Interface swaps in an antibody Fv against a bacterial DUF4258 domain-containing protein

The starting design was an antibody Fv that had no reliably modelled position on its target, a bacterial DUF4258 domain-containing protein. All structures and binding effects described here were computed, and none was measured.

Target sequence: MTVKVHPHARERMRERGASENQVMKTVETGERFPAKFGRSGFRRNFVFDGVWRGKEYKTKQIEVYGVEEAANFIVISVVVKYF

Starting Fv: VH: EVQLVESGGGLVQPGGSLRLSCAASGFTISAFTTNWVRQAPGKGLEWVGEIIRGAGLATTHYAESVKGRFTISRDDSKNSLYLQMNSLKTEDTAVYYCARFLYLSSLFKDPDLSKDPWGQGTTVTVSS VL: DIVMTQTPLSLSVTPGQPASISCKSSQSLLDPDIGNLLNWVLQKPGQSPQRLIYEVSNRDSGVPDRFSGSGSGTDFTLKISRVEAEDVGVYYCMQREDLWTFGQGTKLEIK

Predicted structure:
Amino acid sequence: MTVKVHPHARERMRERGASENQVMKTVETGERFPAKFGRSGFRRNFVFDGVWRGKEYKTKQIEVYGVEEAANFIVISVVVKYF
Amino acid sequence: EVQLVESGGGLVQPGGSLRLSCAASGFTISAFTTNWVRQAPGKGLEWVGEIIRGAGLATTHYAESVKGRFTISRDDSKNSLYLQMNSLKTEDTAVYYCARFLYLSSLFKDPDLSKDPWGQGTTVTVSS
Amino acid sequence: DIVMTQTPLSLSVTPGQPASISCKSSQSLLDPDIGNLLNWVLQKPGQSPQRLIYEVSNRDSGVPDRFSGSGSGTDFTLKISRVEAEDVGVYYCMQREDLWTFGQGTKLEIK
């Protein structure tokens, strides 16, 4: 399964601190969950141990939302949570 | 070449049942969401339902007008889509099309992957 | 369900003249992640429907550039700059923001 990233989602990745490698790992090894019809989600935690907007966090969680078509997974939204 | 061919239409009495088939060629049917659309005589197009891509986990959605009476299924070994129609009503009289609708066609450059192919349709008549 | 309303329902055009078809949705079709999910479909006499325009303004392969789509949110338009005899048929807008729904159709005829 080939992963493609929608241009809008790529811009969001940059804004929210999600690397392409982290997004790929989330799709490849993350927990799959159902989302808005026609879409699928993948969720994975990453060790962060850093500062985000002036506050320290241990964990970065990445959720990747996309559509699976023609043997491609198309990333359309990325959500990043810190805790 | 991407192609869809419907079959199984015919004359049926109200309250009866009928099963439509749609044979896909040129693509793997389980890799795409596929749809049934109908057109009553002299009327416009009405979406009937869909079966979401993915082997083994067949999620389906239906228009309210057919929910509970119609069931969409897929046989991956025959590369075919089915519509089981039960408790048929005269208002179910229509030409029934199967179609493959892409969600995000702009992301595919291959013309055969970026198309929304439709079959030629099969006619269902529900009449006393 | 999202209701799609087309105007006019019927259109008679002299060859070479422009045509315009409006499609309005009961809810915004603007997806915050991927834009407006609205397509145009043409059903020529005696034929199966064929997609003409996808995602508001993208022409399918083989569709002449005299066809253009525009709009956003709830208001969308299909324009034909110069109608030709081969353009006759019924035009439908359709949306995928929720479950698929079609407009009522606009029948285009040559005067």

HC and LC mark the binder's heavy and light chains, and residues without either label belong to the target. Numbering is sequential along each chain and follows no antibody scheme. Each mutant was built on and compared with the template, meaning the best design so far, and its swaps were carried forward only where stated.

1. HC L107F in CDR-H3 was paired with LC D98G in CDR-L3. With the starting pose uncertain, neither old residue had assignable contacts. Predicted binding was improved, and the mutant became the template. HC F107 lay against K4, H6 and I74, while LC G98 grazed F37. The aromatic ring may have helped seat the loop, though the two effects were not separated.

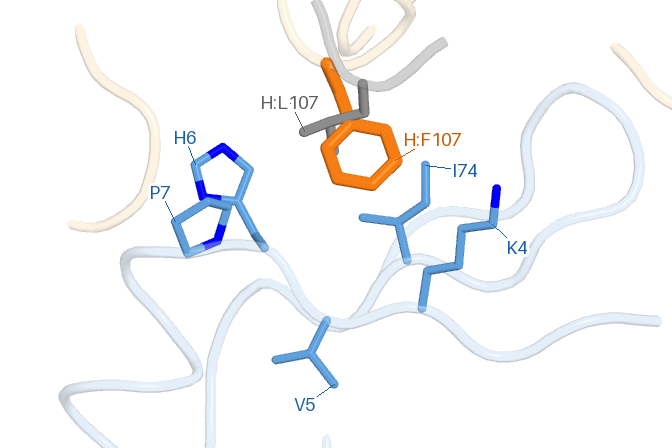
HC L107F is shown beside K4, V5, H6, P7 and I74, with the old side chain gray, the new one orange and target residues blue. Throughout, dashed lines are the polar contacts of just the one model drawn; the text goes by what most predictions agree on, which may be fewer bonds.

2. HC F32I replaced a CDR-H1 ring that rested on A70. The mutant underperformed in silico, and its placement on the target became uncertain. A shorter, branched side chain probably could not reproduce the ring's packing or its support of the loop.

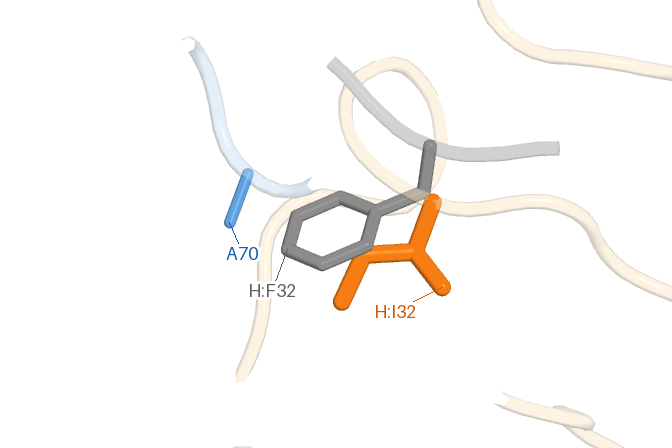
HC F32I is shown beside A70.

3. HC A31E/Y103Q came with LC E97L. HC A31 had touched A70 and shared a backbone hydrogen bond with it. HC Y103 had contacted G38 and V67 and bonded to E69 through its backbone, while LC E97 had formed a salt bridge with K36. Predicted binding was reduced. Both backbone bonds survived, HC E31 shifted its packing to A71, HC Q103 bonded to the F37 backbone, and LC L97 met F37. Other F37 contacts and the LC D31 bridge to K36 disappeared. An added acid near E68 and E69 may have been unfavorable, but no swap was isolated.

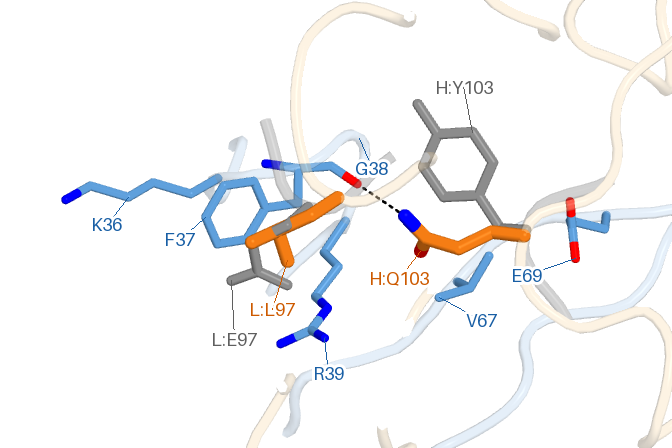
HC Y103Q and LC E97L are shown with K36, F37, G38, R39, V67 and E69.

4. HC G54Q added a side chain where CDR-H2 had only brushed E68. The swap was predicted to stabilize the complex and joined the template. HC Q54 leaned on P34 and hydrogen-bonded to the backbones of A35 and R39. Next door, HC A55 gained contacts with P34 and S40, and HC G56 with E68. Glutamine's reach and amide group likely anchored the loop to exposed target backbone.

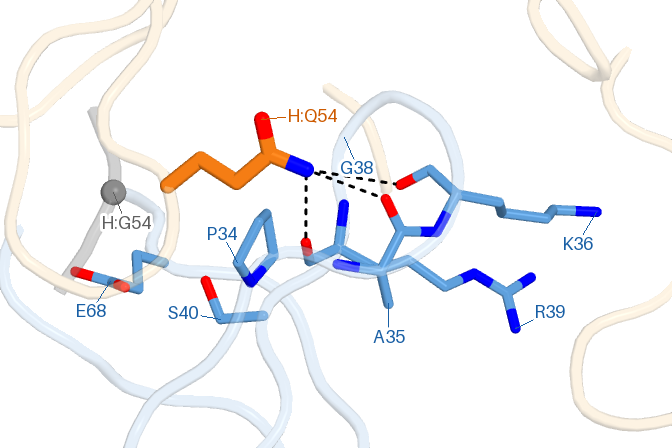
HC G54Q is shown among P34, A35, R39, S40 and E68.

5. LC R96N shortened a CDR-L3 residue that had skimmed F37 and G38. It was predicted to be deleterious. LC N96 made no lasting target contact, and HC Y103 lost its contacts with G38 and R39. Since the arginine had touched so little, its role may have been to position neighboring loops.

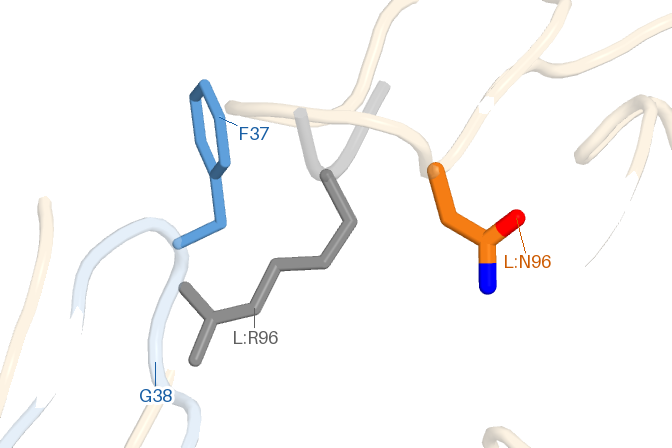
LC R96N is shown near F37 and G38.

6. HC G56Y/Y103V changed a glycine whose backbone bonded to E68 and a tyrosine that engaged G38, R39, V67 and E69. This pair underperformed the template in silico. HC Y56 lost the E68 bond and hardly reached R32, while HC V103 kept only V67 and E69. Either the loss of glycine's backbone freedom or valine's short, nonpolar side chain could have been responsible.

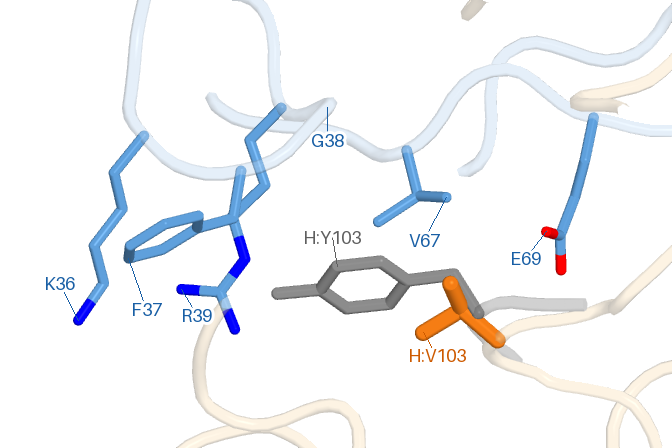
HC Y103V is shown with G38, R39, V67 and E69.

7. HC F108L was combined with LC R96G. The phenylalanine had covered E69, A70 and I74, and the arginine had lightly touched F37 and G38. The combination was predicted to destabilize the complex. HC L108 no longer reached I74, LC G96 had no steady partner, and the HC Y103 bond to R39 vanished again. Lost hydrophobic contact may have contributed, although replacing LC R96 alone had already been unfavorable.

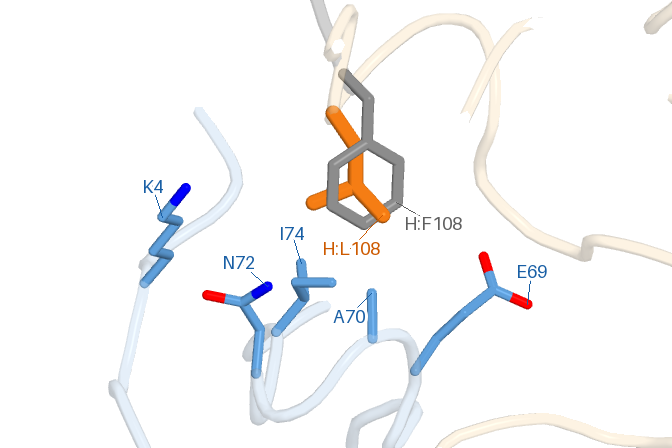
HC F108L is shown against E69, A70 and I74.

8. HC L102S/L104F altered two CDR-H3 leucines. The first had rested on E69, and the second had sat against V67 and I74 with its backbone bonded to E69. Predicted binding was greatly reduced. HC S102 scarcely met E69. HC F104 spread across H6, V67, I74 and I76 but lost the backbone bond. The bulkier ring may have displaced the loop while serine removed support, so touching more residues was no guarantee of a better fit.

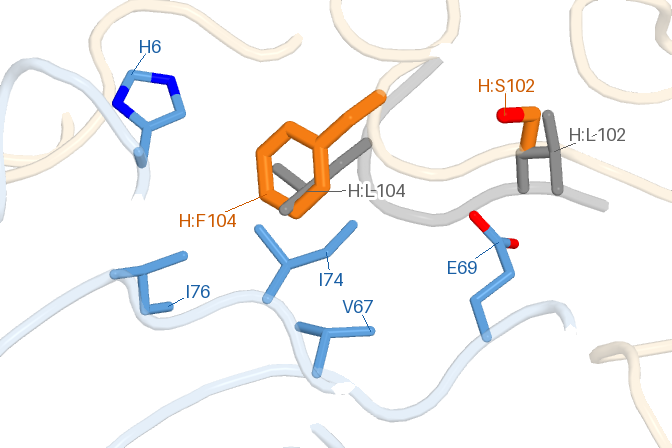
HC L102S/L104F is shown with H6, V67, E69, I74 and I76.

9. HC A55T/L104V replaced that same HC L104 along with an alanine that touched F33 and P34 and bonded through its backbone to S40 and E68. In silico, the mutant underperformed. HC T55 kept both bonds but traded P34 packing for S40. HC V104 lost V67, I74 and the E69 bond, leaving only glancing contacts. Valine was probably too short for this patch, though threonine may have shared the blame.

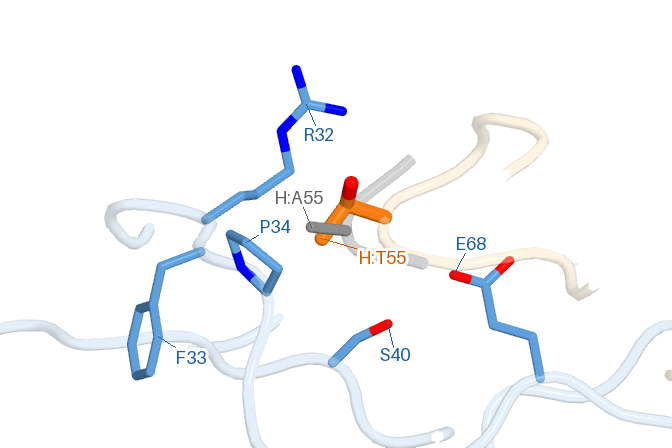
HC A55T is shown beside R32, F33, P34, S40 and E68.

10. HC A31I accompanied LC D33W/G98L. HC A31 had contacted A70, and LC G98 had grazed F37. In CDR-L1, LC D33 had formed salt bridges with R12 and R39, touched I76 and hydrogen-bonded to S77. The set was predicted to be deleterious. HC I31 preserved the A70 contacts and LC L98 met F37, while LC W33 lay across R39, Y65, I76 and S77 without the polar bonds. Extra packing likely failed to repay the lost charge pairing.

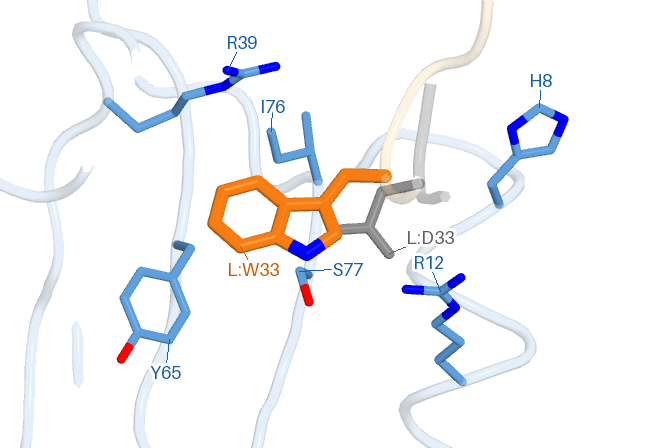
LC D33W is shown among R12, R39, Y65, I76 and S77.

11. HC Y103Q and LC E97L returned without HC A31E. The tyrosine had engaged G38, R39, V67 and E69, and the glutamate had paired with K36. Predicted binding was essentially unchanged, so the template stayed. HC Q103 contacted V67 and E69 and kept its backbone bond, and LC L97 settled against F37. The K36 salt bridges thus seemed dispensable here. This also cast suspicion on HC A31E in mutant 3, although the templates differed.

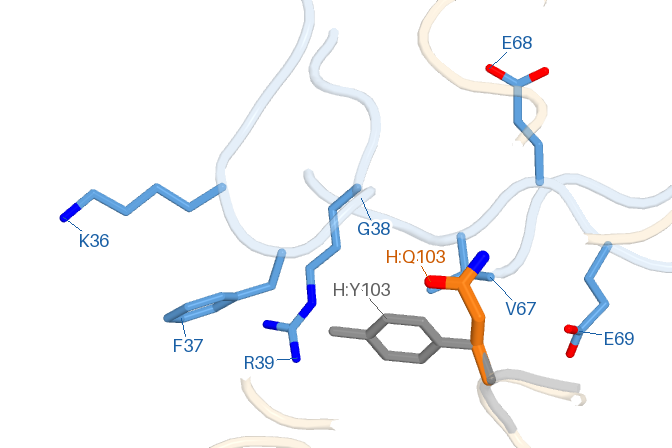
HC Y103Q is shown with G38, R39, V67, E68 and E69.

12. HC F101D and LC E97D placed aspartates where a CDR-H3 ring had brushed E69 and a glutamate had bridged to K36. Together they were predicted to destabilize the complex. HC D101 remained marginally in contact with E69, and LC D97 lost K36 and only skimmed F37. Because losing that bridge had just been tolerated, the likelier cause was HC F101D, through repulsion from E69 or poorer packing within the antibody.

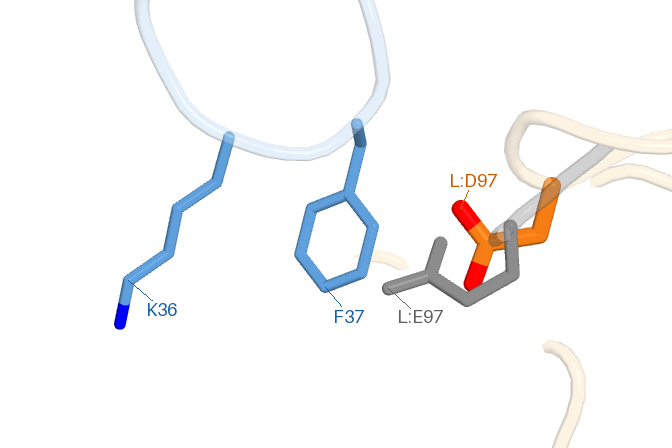
LC E97D is shown near K36 and F37.

13. HC Y103R/F108Y changed the tyrosine contacting G38, R39, V67 and E69, and the phenylalanine lying over E69, A70 and I74. The mutant outperformed the template in silico and replaced it. HC R103 hydrogen-bonded to the F37 and G38 backbones while holding V67 and E69. HC Y108 retained the ring's packing and added a hydrogen bond to E69. Both swaps supplied donors to an acceptor-rich surface, a plausible benefit that could not be assigned to either alone.

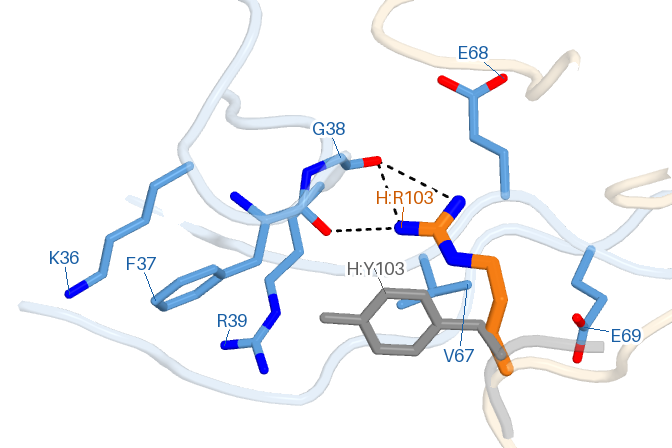
HC Y103R is shown with F37, G38, V67, E68 and E69.

14. HC A55F/L104F came with LC E97G. The alanine had fitted against R32, F33 and P34, the leucine against V67, I74 and I76, and the glutamate by now only grazed F37. Predicted binding was reduced. HC F55 reached F42 but lost its backbone bond to S40, and HC Q54 lost P34, A35 and G38. HC F104 again lacked the E69 bond, while LC G97 still grazed F37. The larger rings probably pushed both heavy-chain loops out of hydrogen-bonding position.

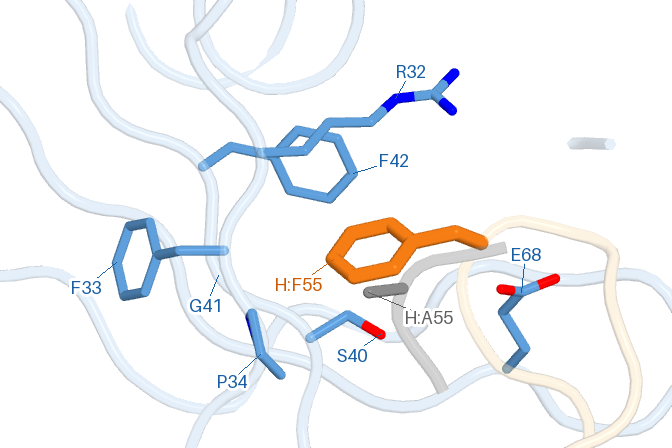
HC A55F is shown among R32, F33, P34, S40, F42 and E68.

15. HC T33P was combined with LC E97L/G98D, the last swap restoring the starting residue. The threonine had lacked a steady target contact, and both LC residues had only brushed F37. The set was predicted to be beneficial and became the template. HC P33 rested on E69, LC L97 and LC D98 both pressed against F37, and HC R103 gained a salt bridge with E69. Proline may have stiffened CDR-H1 while CDR-L3 covered F37 more fully, but their shares remained unresolved.

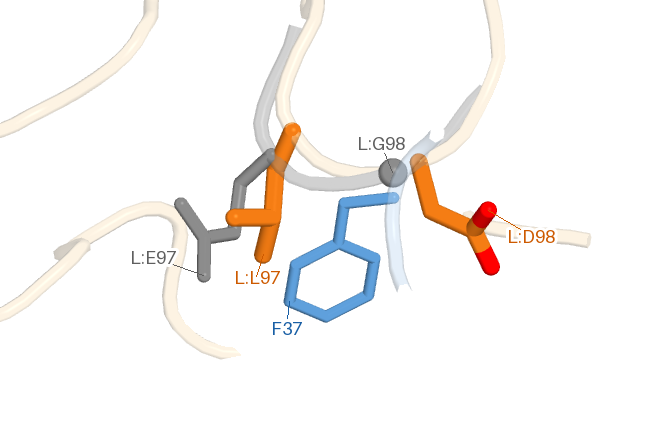
LC E97L/G98D is shown beside F37.

16. HC R53H accompanied LC D31S/D33I. HC R53 had formed a salt bridge with E68, and LC D31 another with R39. LC D33 had touched I76 and bonded to H8 through its backbone. This mutant underperformed in silico. HC H53 still touched E68 and LC S31 hydrogen-bonded to R39, but both bridges were gone. LC I33 added packing with H6 and H8, while HC L104 and LC I34 lost I76. Weaker charge complementarity was a likely cause.

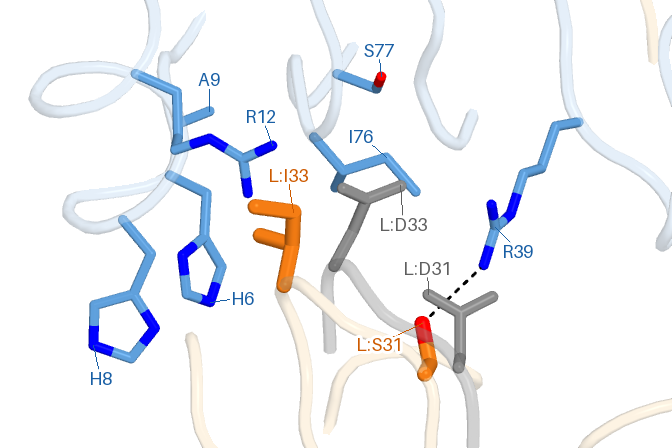
LC D31S/D33I is shown with H6, H8, R39 and I76.

17. HC Q54R/A55W was joined by LC L97W. The glutamine had engaged P34, A35, G38 and R39. The alanine had nestled against R32, F33 and P34 with backbone bonds to R32, S40 and E68, and the leucine had touched F37. The swaps were predicted to destabilize the complex severely. HC R54 lost P34 and the A35 bond, HC W55 reached F42 but gave up the R32 and S40 bonds, and LC W97 simply stayed on F37. Excess bulk in CDR-H2 probably disrupted its close approach.

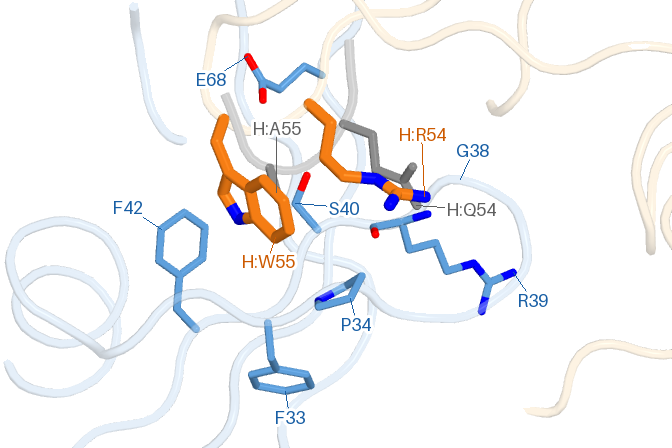
HC Q54R/A55W is shown among F33, P34, G38, R39, S40, F42 and E68.

The best design overall was mutant 15, which far outperformed the start in silico and had a confidently modelled interface. It differed from the start by HC T33P/G54Q/Y103R/L107F/F108Y and LC E97L.

Final Fv: VH: EVQLVESGGGLVQPGGSLRLSCAASGFTISAFPTNWVRQAPGKGLEWVGEIIRQAGLATTHYAESVKGRFTISRDDSKNSLYLQMNSLKTEDTAVYYCARFLRLSSFYKDPDLSKDPWGQGTTVTVSS VL: DIVMTQTPLSLSVTPGQPASISCKSSQSLLDPDIGNLLNWVLQKPGQSPQRLIYEVSNRDSGVPDRFSGSGSGTDFTLKISRVEAEDVGVYYCMQRLDLWTFGQGTKLEIK

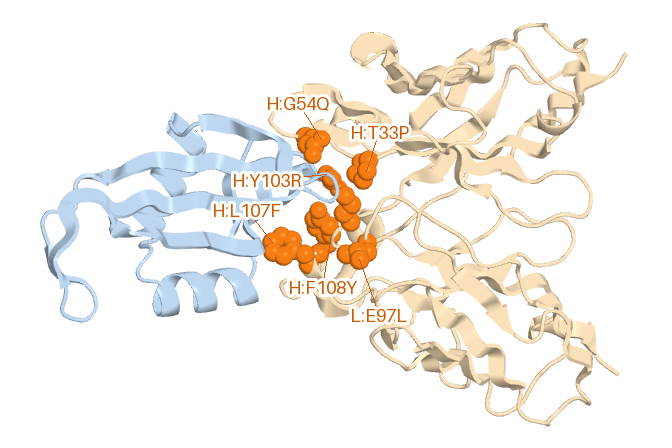
The final complex is shown with the target pale blue, the binder pale orange and side chains that differ from the start as orange spheres.

For this target, the predictions favored a CDR-H3 that combined polar bonds to E69 with well-sized hydrophobic packing. That meant arginine at HC 103, leucine at HC 104 against V67, I74 and I76, phenylalanine at HC 107 by H6, and tyrosine at HC 108. In CDR-H2 they favored glutamine at HC 54 to bond with target backbone, followed by small residues at HC 55 and HC 56. Around this core, the preferred design held HC A31, HC F32 and HC P33 against the stretch from E69 to A71, and LC L97 and LC D98 against F37. It also paired HC R53 with E68 and LC D31 with R39.

Single swaps gave the clearest support, and they favored HC F32, HC Q54 and LC R96. With less certainty, the combined mutants argued against bulk at HC 55 or HC 56, resizing HC L104, shrinking HC L102, adding acids at HC 31 or HC 101, and removing the CDR-L1 aspartates. Larger side chains that gained packing at the expense of backbone hydrogen bonds repeatedly appeared in mutants with reduced predicted binding.